User: The target is the nickel uptake substrate-specific transmembrane region from Planctomycetota.

Target sequence: MDSNFRVTQGIALTLGTGLLVGSLGCDSSPPLAPVQGVVTYNGEPLEFGYVMFQPPKGQPAQGQIAADGTFTLATEGHGPGAFLGQHRVSVYCYEGHRPGAVDPNNPNQSLGASLIPPGYSRGGMSGLSAEVTTEGLSDFAIELSSRGPGR

Starting minibinder: MDLEGFSEEEKKDIYETLNFIARYLGISSKVFKKLEEMMYKDKKFVTVFKKFFENPDNLEEVYEYMKKMYQKFLKQ

Co-folded model of the target and the binder:
Amino acid sequence: MDSNFRVTQGIALTLGTGLLVGSLGCDSSPPLAPVQGVVTYNGEPLEFGYVMFQPPKGQPAQGQIAADGTFTLATEGHGPGAFLGQHRVSVYCYEGHRPGAVDPNNPNQSLGASLIPPGYSRGGMSGLSAEVTTEGLSDFAIELSSRGPGR
Amino acid sequence: MDLEGFSEEEKKDIYETLNFIARYLGISSKVFKKLEEMMYKDKKFVTVFKKFFENPDNLEEVYEYMKKMYQKFLKQ
């Protein structure tokens, strides 16, 4: 059984590329490309929060910001990466996003205040945009300032 | 007019804000589409977003509104 399970697990690991099966794109869905980057705030890594890439049409790509400021995008229901095209970019960093701030037993938790200028959380005011091509984005730098976007 | 008193740019901001909150709450894109339709018919929707555009530092009221609407959706 265990050896047969290992062969079966190998087949299951092949099926574990189910995210890749979703990427097989048998219909006319637009392709996704990988997007990774780093967020800084006043020159220092932003240690938590979320990045959102909103295409002109379709679902946004989102990624959680890691403690070193890095992020990797995925598009819910479609897999890793973002749709090709021009994206409006926004960054969200609220008190409720802080690691350890969320109590999973308290459904009424407050989101709290924004820890960055809130203009960055609105795609039309953030001053942030990106073009996603088939090559993707591997080192996309998002540089935020406490003075806010250029408004 | 109060139900459609938003500019095209404000409508984009509303969509992006609701999308972010849906992601944060773990709401799938399929559920979000239905929830969005329900919220657009709700009379409090316009009031909530007019307040948000008057004080954009305060996402909390939009967040609480969406949590309430999501709970209402789940109970149907």

All structures and binding effects discussed here are computed predictions, not measurements. What does the binder replacement Y63V do?

Reply: Predicted binding is about the same, so the starting design stays. The binder's Tyr63, in helix 4, rests against the target's Leu111. The smaller valine finds no steady partner, though new hydrogen bonds from the binder's Asp13 to the target backbone may offset that loss.

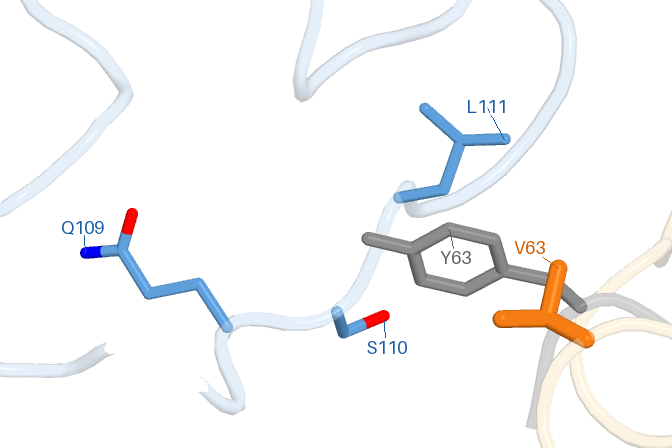
Y63V beside target Gln109, Ser110 and Leu111, with the old side chain gray, the new one orange and target residues blue. Dashes in these pictures mark polar contacts in a single prediction; the text follows the consensus of the predictions, so the two can differ.

User: What about F20I, in helix 1?

Reply: Predicted affinity hardly moves, and Phe20 stays. Its ring lies against the target's Tyr50, Met52, Tyr92 and His97. Isoleucine reaches all but His97, suggesting that a sizeable aliphatic side chain can also serve this largely aromatic patch.

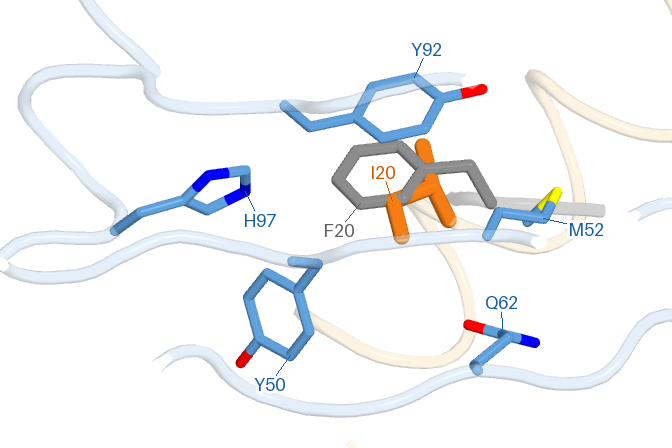
F20I among target Tyr50, Met52, Tyr92 and His97.

User: And Y24M, a turn further along?

Reply: This too is expected to leave affinity much as it is, and it is not kept. Methionine preserves the tyrosine's contacts with the target's His97 and Leu111 but gives up Tyr50, so the ring appears dispensable.

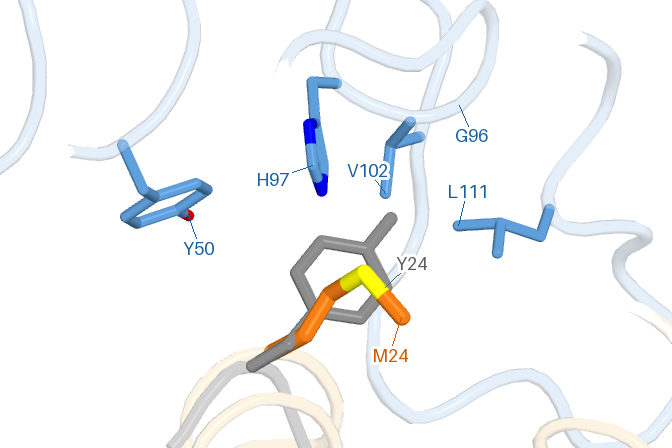
Y24M near target Tyr50, His97 and Leu111.

User: How does Y24Q fare?

Reply: Predicted binding is stronger, making this the best design so far. Glutamine lets go of the target's Leu111, stays against Tyr50, and forms a hydrogen bond with His97, where tyrosine only packed. A slimmer side chain with a polar tip may suit this spot.

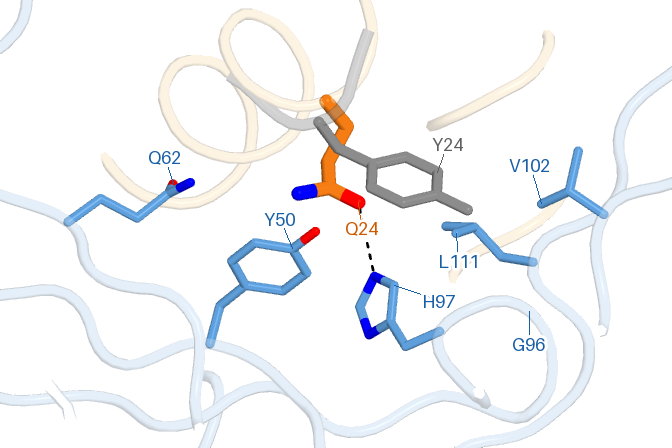
Y24Q near target Tyr50, His97 and Leu111.

User: With Gln24 in place, what does F20Y do?

Reply: Predicted affinity decreases, so phenylalanine remains. Tyrosine still meets the target's Tyr50, Tyr92 and His97, but not Gln62. It hydrogen-bonds to His97 while the binder's Gln24 loses its own bond there. The added hydroxyl may compete for the histidine, or be costly to bury.

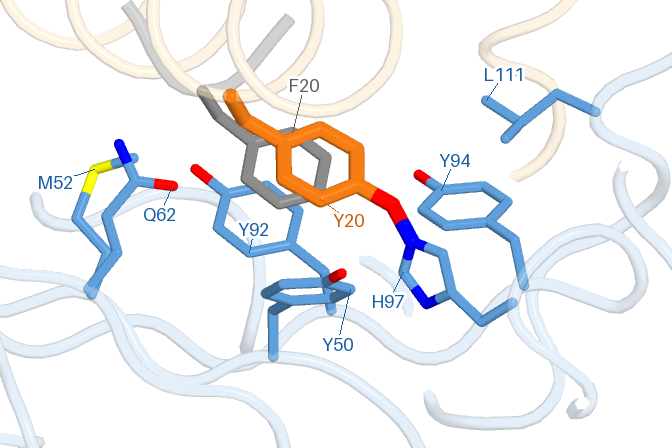
F20Y among target Tyr50, Gln62, Tyr92 and His97.

User: What happens with Q24I?

Reply: Predicted binding is essentially unchanged, and Gln24 stays. Isoleucine sits against the target's Tyr50 and His97 without a hydrogen bond. Nonpolar packing can apparently stand in, so that bond may not be the whole reason for glutamine's advantage over tyrosine.

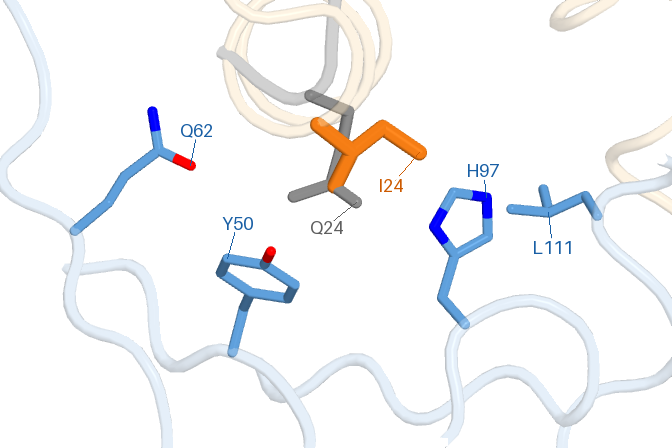
Q24I beside target Tyr50 and His97.

User: The next step is E9Y, earlier in helix 1. What is its effect?

Reply: It is expected to reduce affinity and is dropped. The binder's Glu9 forms a salt bridge with the target's Arg88. Tyrosine instead leans on the target's Gly124, probably a poor exchange for a charge pair.

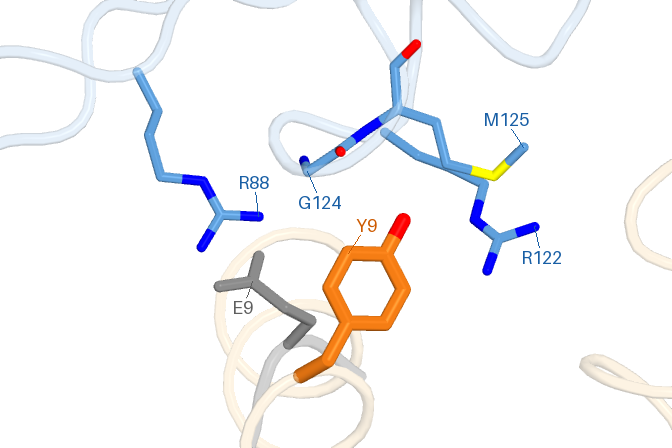
E9Y near target Arg88 and Gly124.

User: And D13S?

Reply: Predicted binding is weaker, so Asp13 stays. Its carboxylate bridges the target's Arg88 and Arg122 and accepts hydrogen bonds from the backbone of Gly123 and Gly124. Short, neutral serine only grazes Arg122, and losing that network is the likely cost.

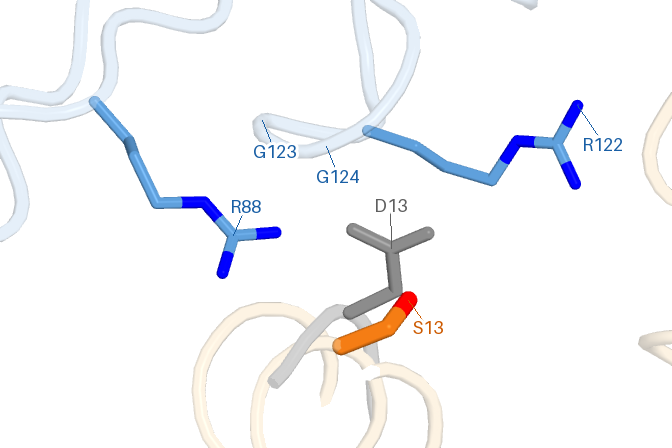
D13S with target Arg88, Arg122, Gly123 and Gly124.

User: What does F20T do?

Reply: Predicted affinity decreases sharply, and the replacement is discarded. Threonine touches and hydrogen-bonds to the target's Tyr92 but loses Tyr50, Gln62 and His97. Since isoleucine is tolerated in the starting design, threonine is probably too small and polar to cover the patch.

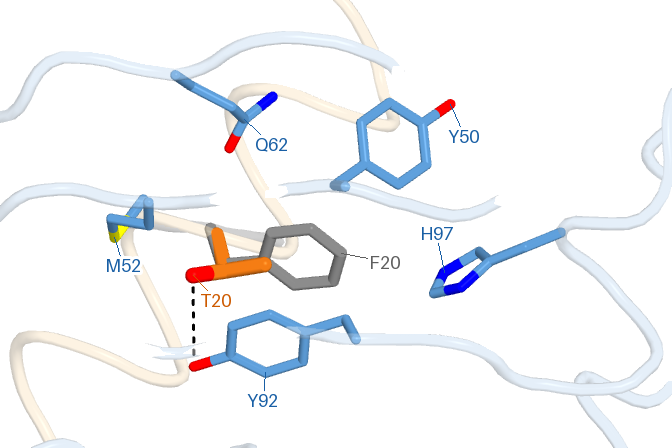
F20T among target Tyr50, Gln62, Tyr92 and His97.

User: How about E16R, also in helix 1?

Reply: Predicted binding is far weaker, so Glu16 remains. Arginine keeps the glutamate's packing against the target's Met52 and Gln54, but the salt bridge to Arg88 disappears. The binder's Asp13 loses its bridge to Arg88 as well, suggesting that the reversed charge unsettles the neighbouring network.

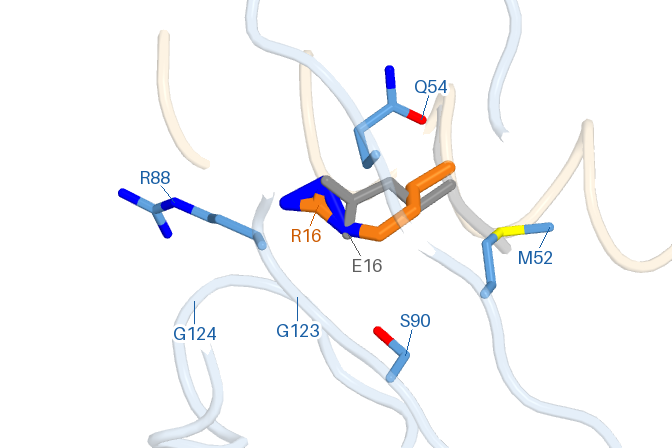
E16R near target Met52, Gln54 and Arg88.

User: Back in helix 4, what does Y63W change?

Reply: Predicted affinity holds level, and Tyr63 stays. Tryptophan rests on the target's Leu111 as tyrosine does. With valine also neutral earlier, side-chain size seems to matter little here.

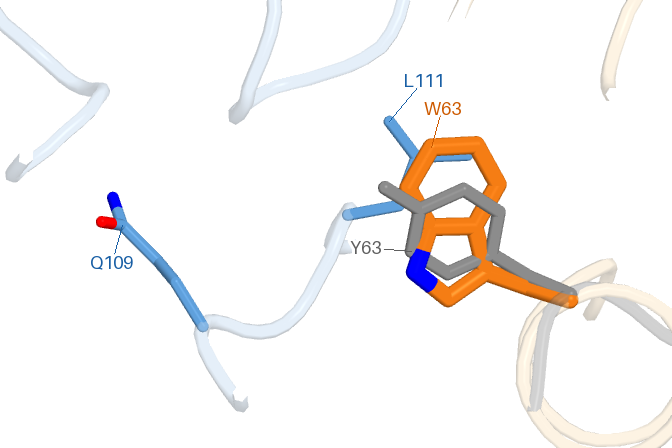
Y63W beside target Gln109 and Leu111, with the old binder laid onto the new pose.

User: And E64L, next door?

Reply: No real change in affinity is expected, so it is not carried forward. The binder's Glu64 only brushes the target's Asn108 and Gln109, and leucine makes no lasting contact. There seems little to gain or lose at this edge.

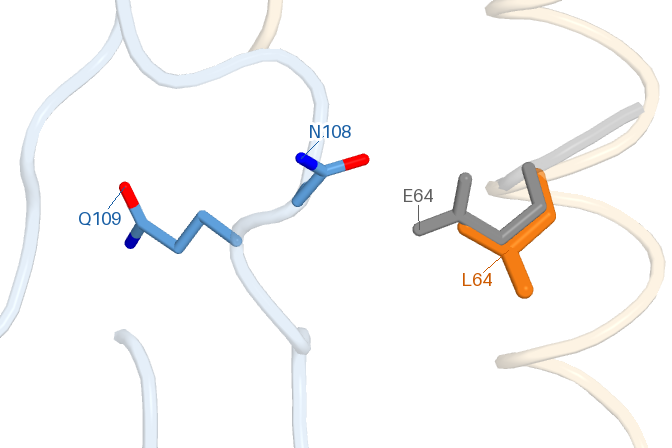
E64L near target Asn108 and Gln109.

User: What about D57M, in the loop before helix 4?

Reply: Predicted binding is comparable, and Asp57 stays. Methionine keeps the contact with the target's Pro118 and adds packing and a backbone-to-backbone hydrogen bond with Ser114. The contacts do not explain why this brings no gain.

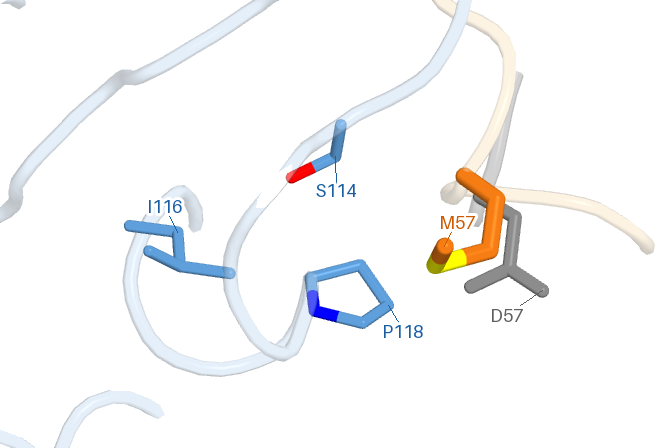
D57M with target Ser114, Ile116 and Pro118.

User: How does F53L, in helix 3, turn out?

Reply: It leaves predicted affinity about where it is, so Phe53 remains. The ring lies against the target's Arg122, which leucine scarcely reaches. The binder's Phe52 picks up a contact with that arginine and may compensate.

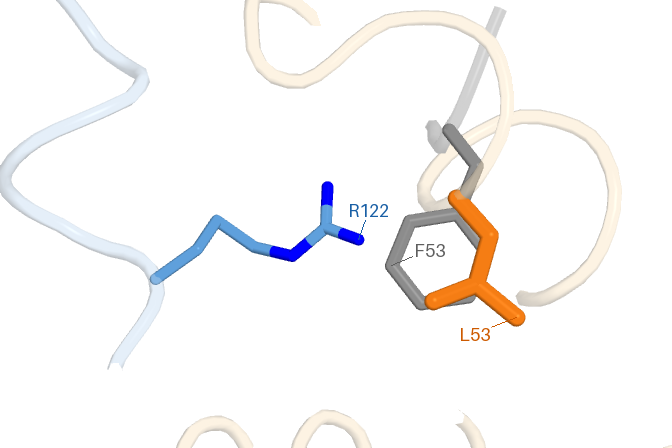
F53L beside target Arg122.

User: What does E16D do?

Reply: It is expected to reduce affinity and is not kept. Aspartate still pairs with the target's Arg88 and touches Gln54, but loses Met52. The binder's Glu9 and Asp13 also lose their bridges to Arg88. Charge alone appears insufficient: glutamate's extra length may let the acids share that arginine.

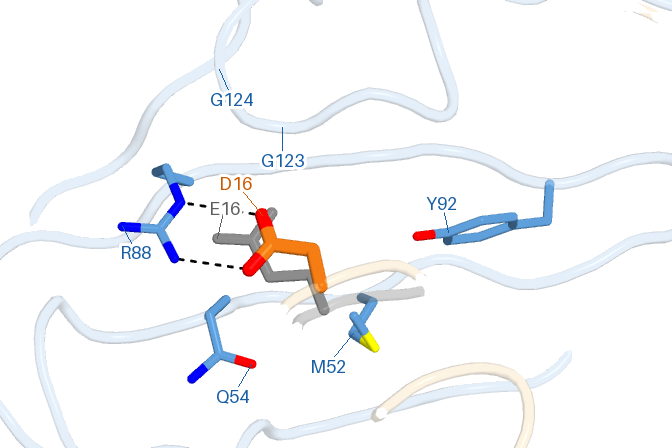
E16D near target Met52, Gln54 and Arg88.

User: And E9K?

Reply: Predicted binding is weaker, so Glu9 stays. Like tyrosine, lysine trades the salt bridge with the target's Arg88 for contact with Gly124. Since both a neutral and a positive residue fall short, the missing negative charge is the likely common cause.

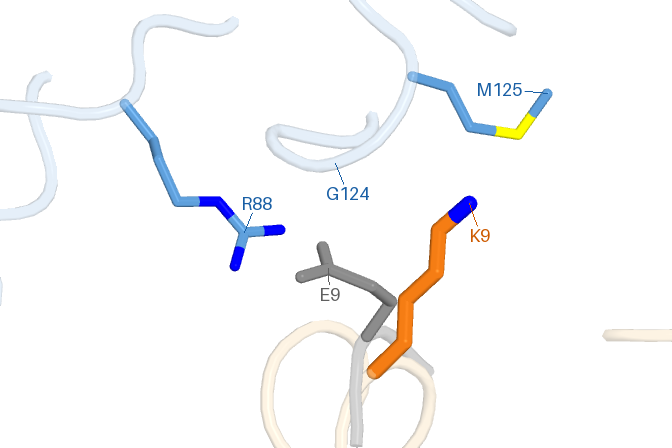
E9K near target Arg88, Gly124 and Met125.

User: What happens with L59V, in helix 4?

Reply: Predicted affinity increases, and this becomes the best design so far. Leucine touches the target's Tyr94 and Leu111, while valine keeps only Tyr94. Elsewhere, the binder's Asn19 gains a backbone hydrogen bond to target Gln62, and its Phe20 and Pro56 meet target Tyr94 and Arg122 respectively, though some other packing is lost. The smaller side chain may let the binder settle differently, but the local contacts alone do not explain the gain.

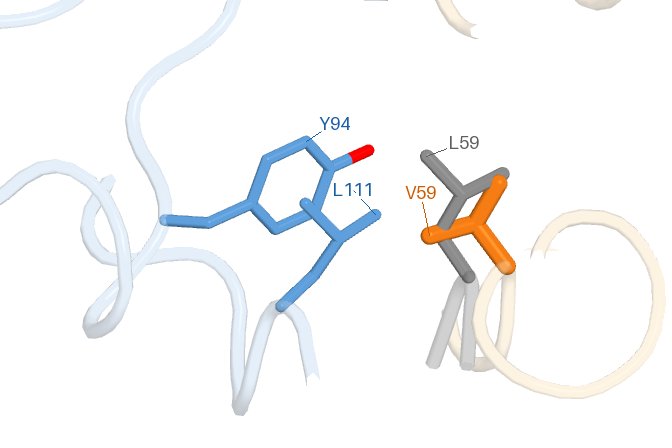
L59V beside target Tyr94 and Leu111.

User: Which design is best overall?

Reply: The one carrying Y24Q and L59V. Its predicted binding is far stronger than the starting design's, and its interface is modelled with confidence.

Final sequence: MDLEGFSEEEKKDIYETLNFIARQLGISSKVFKKLEEMMYKDKKFVTVFKKFFENPDNVEEVYEYMKKMYQKFLKQ

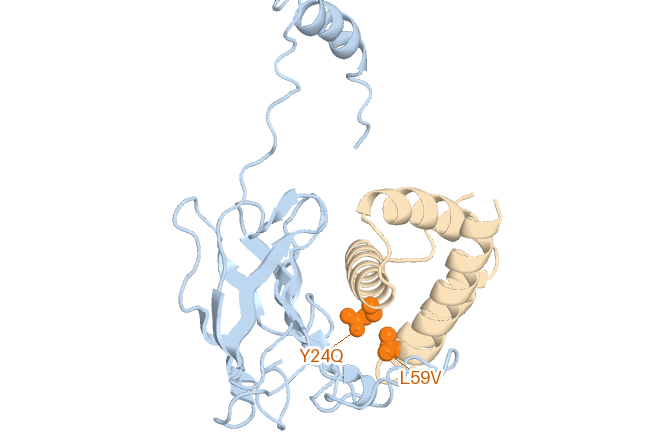
The final complex, with the target pale blue, the binder pale orange and the Y24Q and L59V side chains as orange spheres.

User: What does this target want from a binder?

Reply: The predictions favor an acidic face on helix 1, with the binder's Glu9, Asp13 and Glu16 around the target's Arg88, and Asp13 also reaching Arg122. Further along, they favor a sizeable nonpolar residue at binder position 20, phenylalanine or isoleucine, against the target's Tyr50 and Tyr92. Position 24 does best with glutamine or isoleucine beside the target's His97, and position 59 with valine rather than leucine against its Tyr94. Binder positions 53, 57, 63 and 64 tolerate the replacements tried without benefiting.

The predictions argue against removing or reversing those helix 1 acids, shortening Glu16, or placing a hydroxyl-bearing residue at position 20, especially one as small as threonine.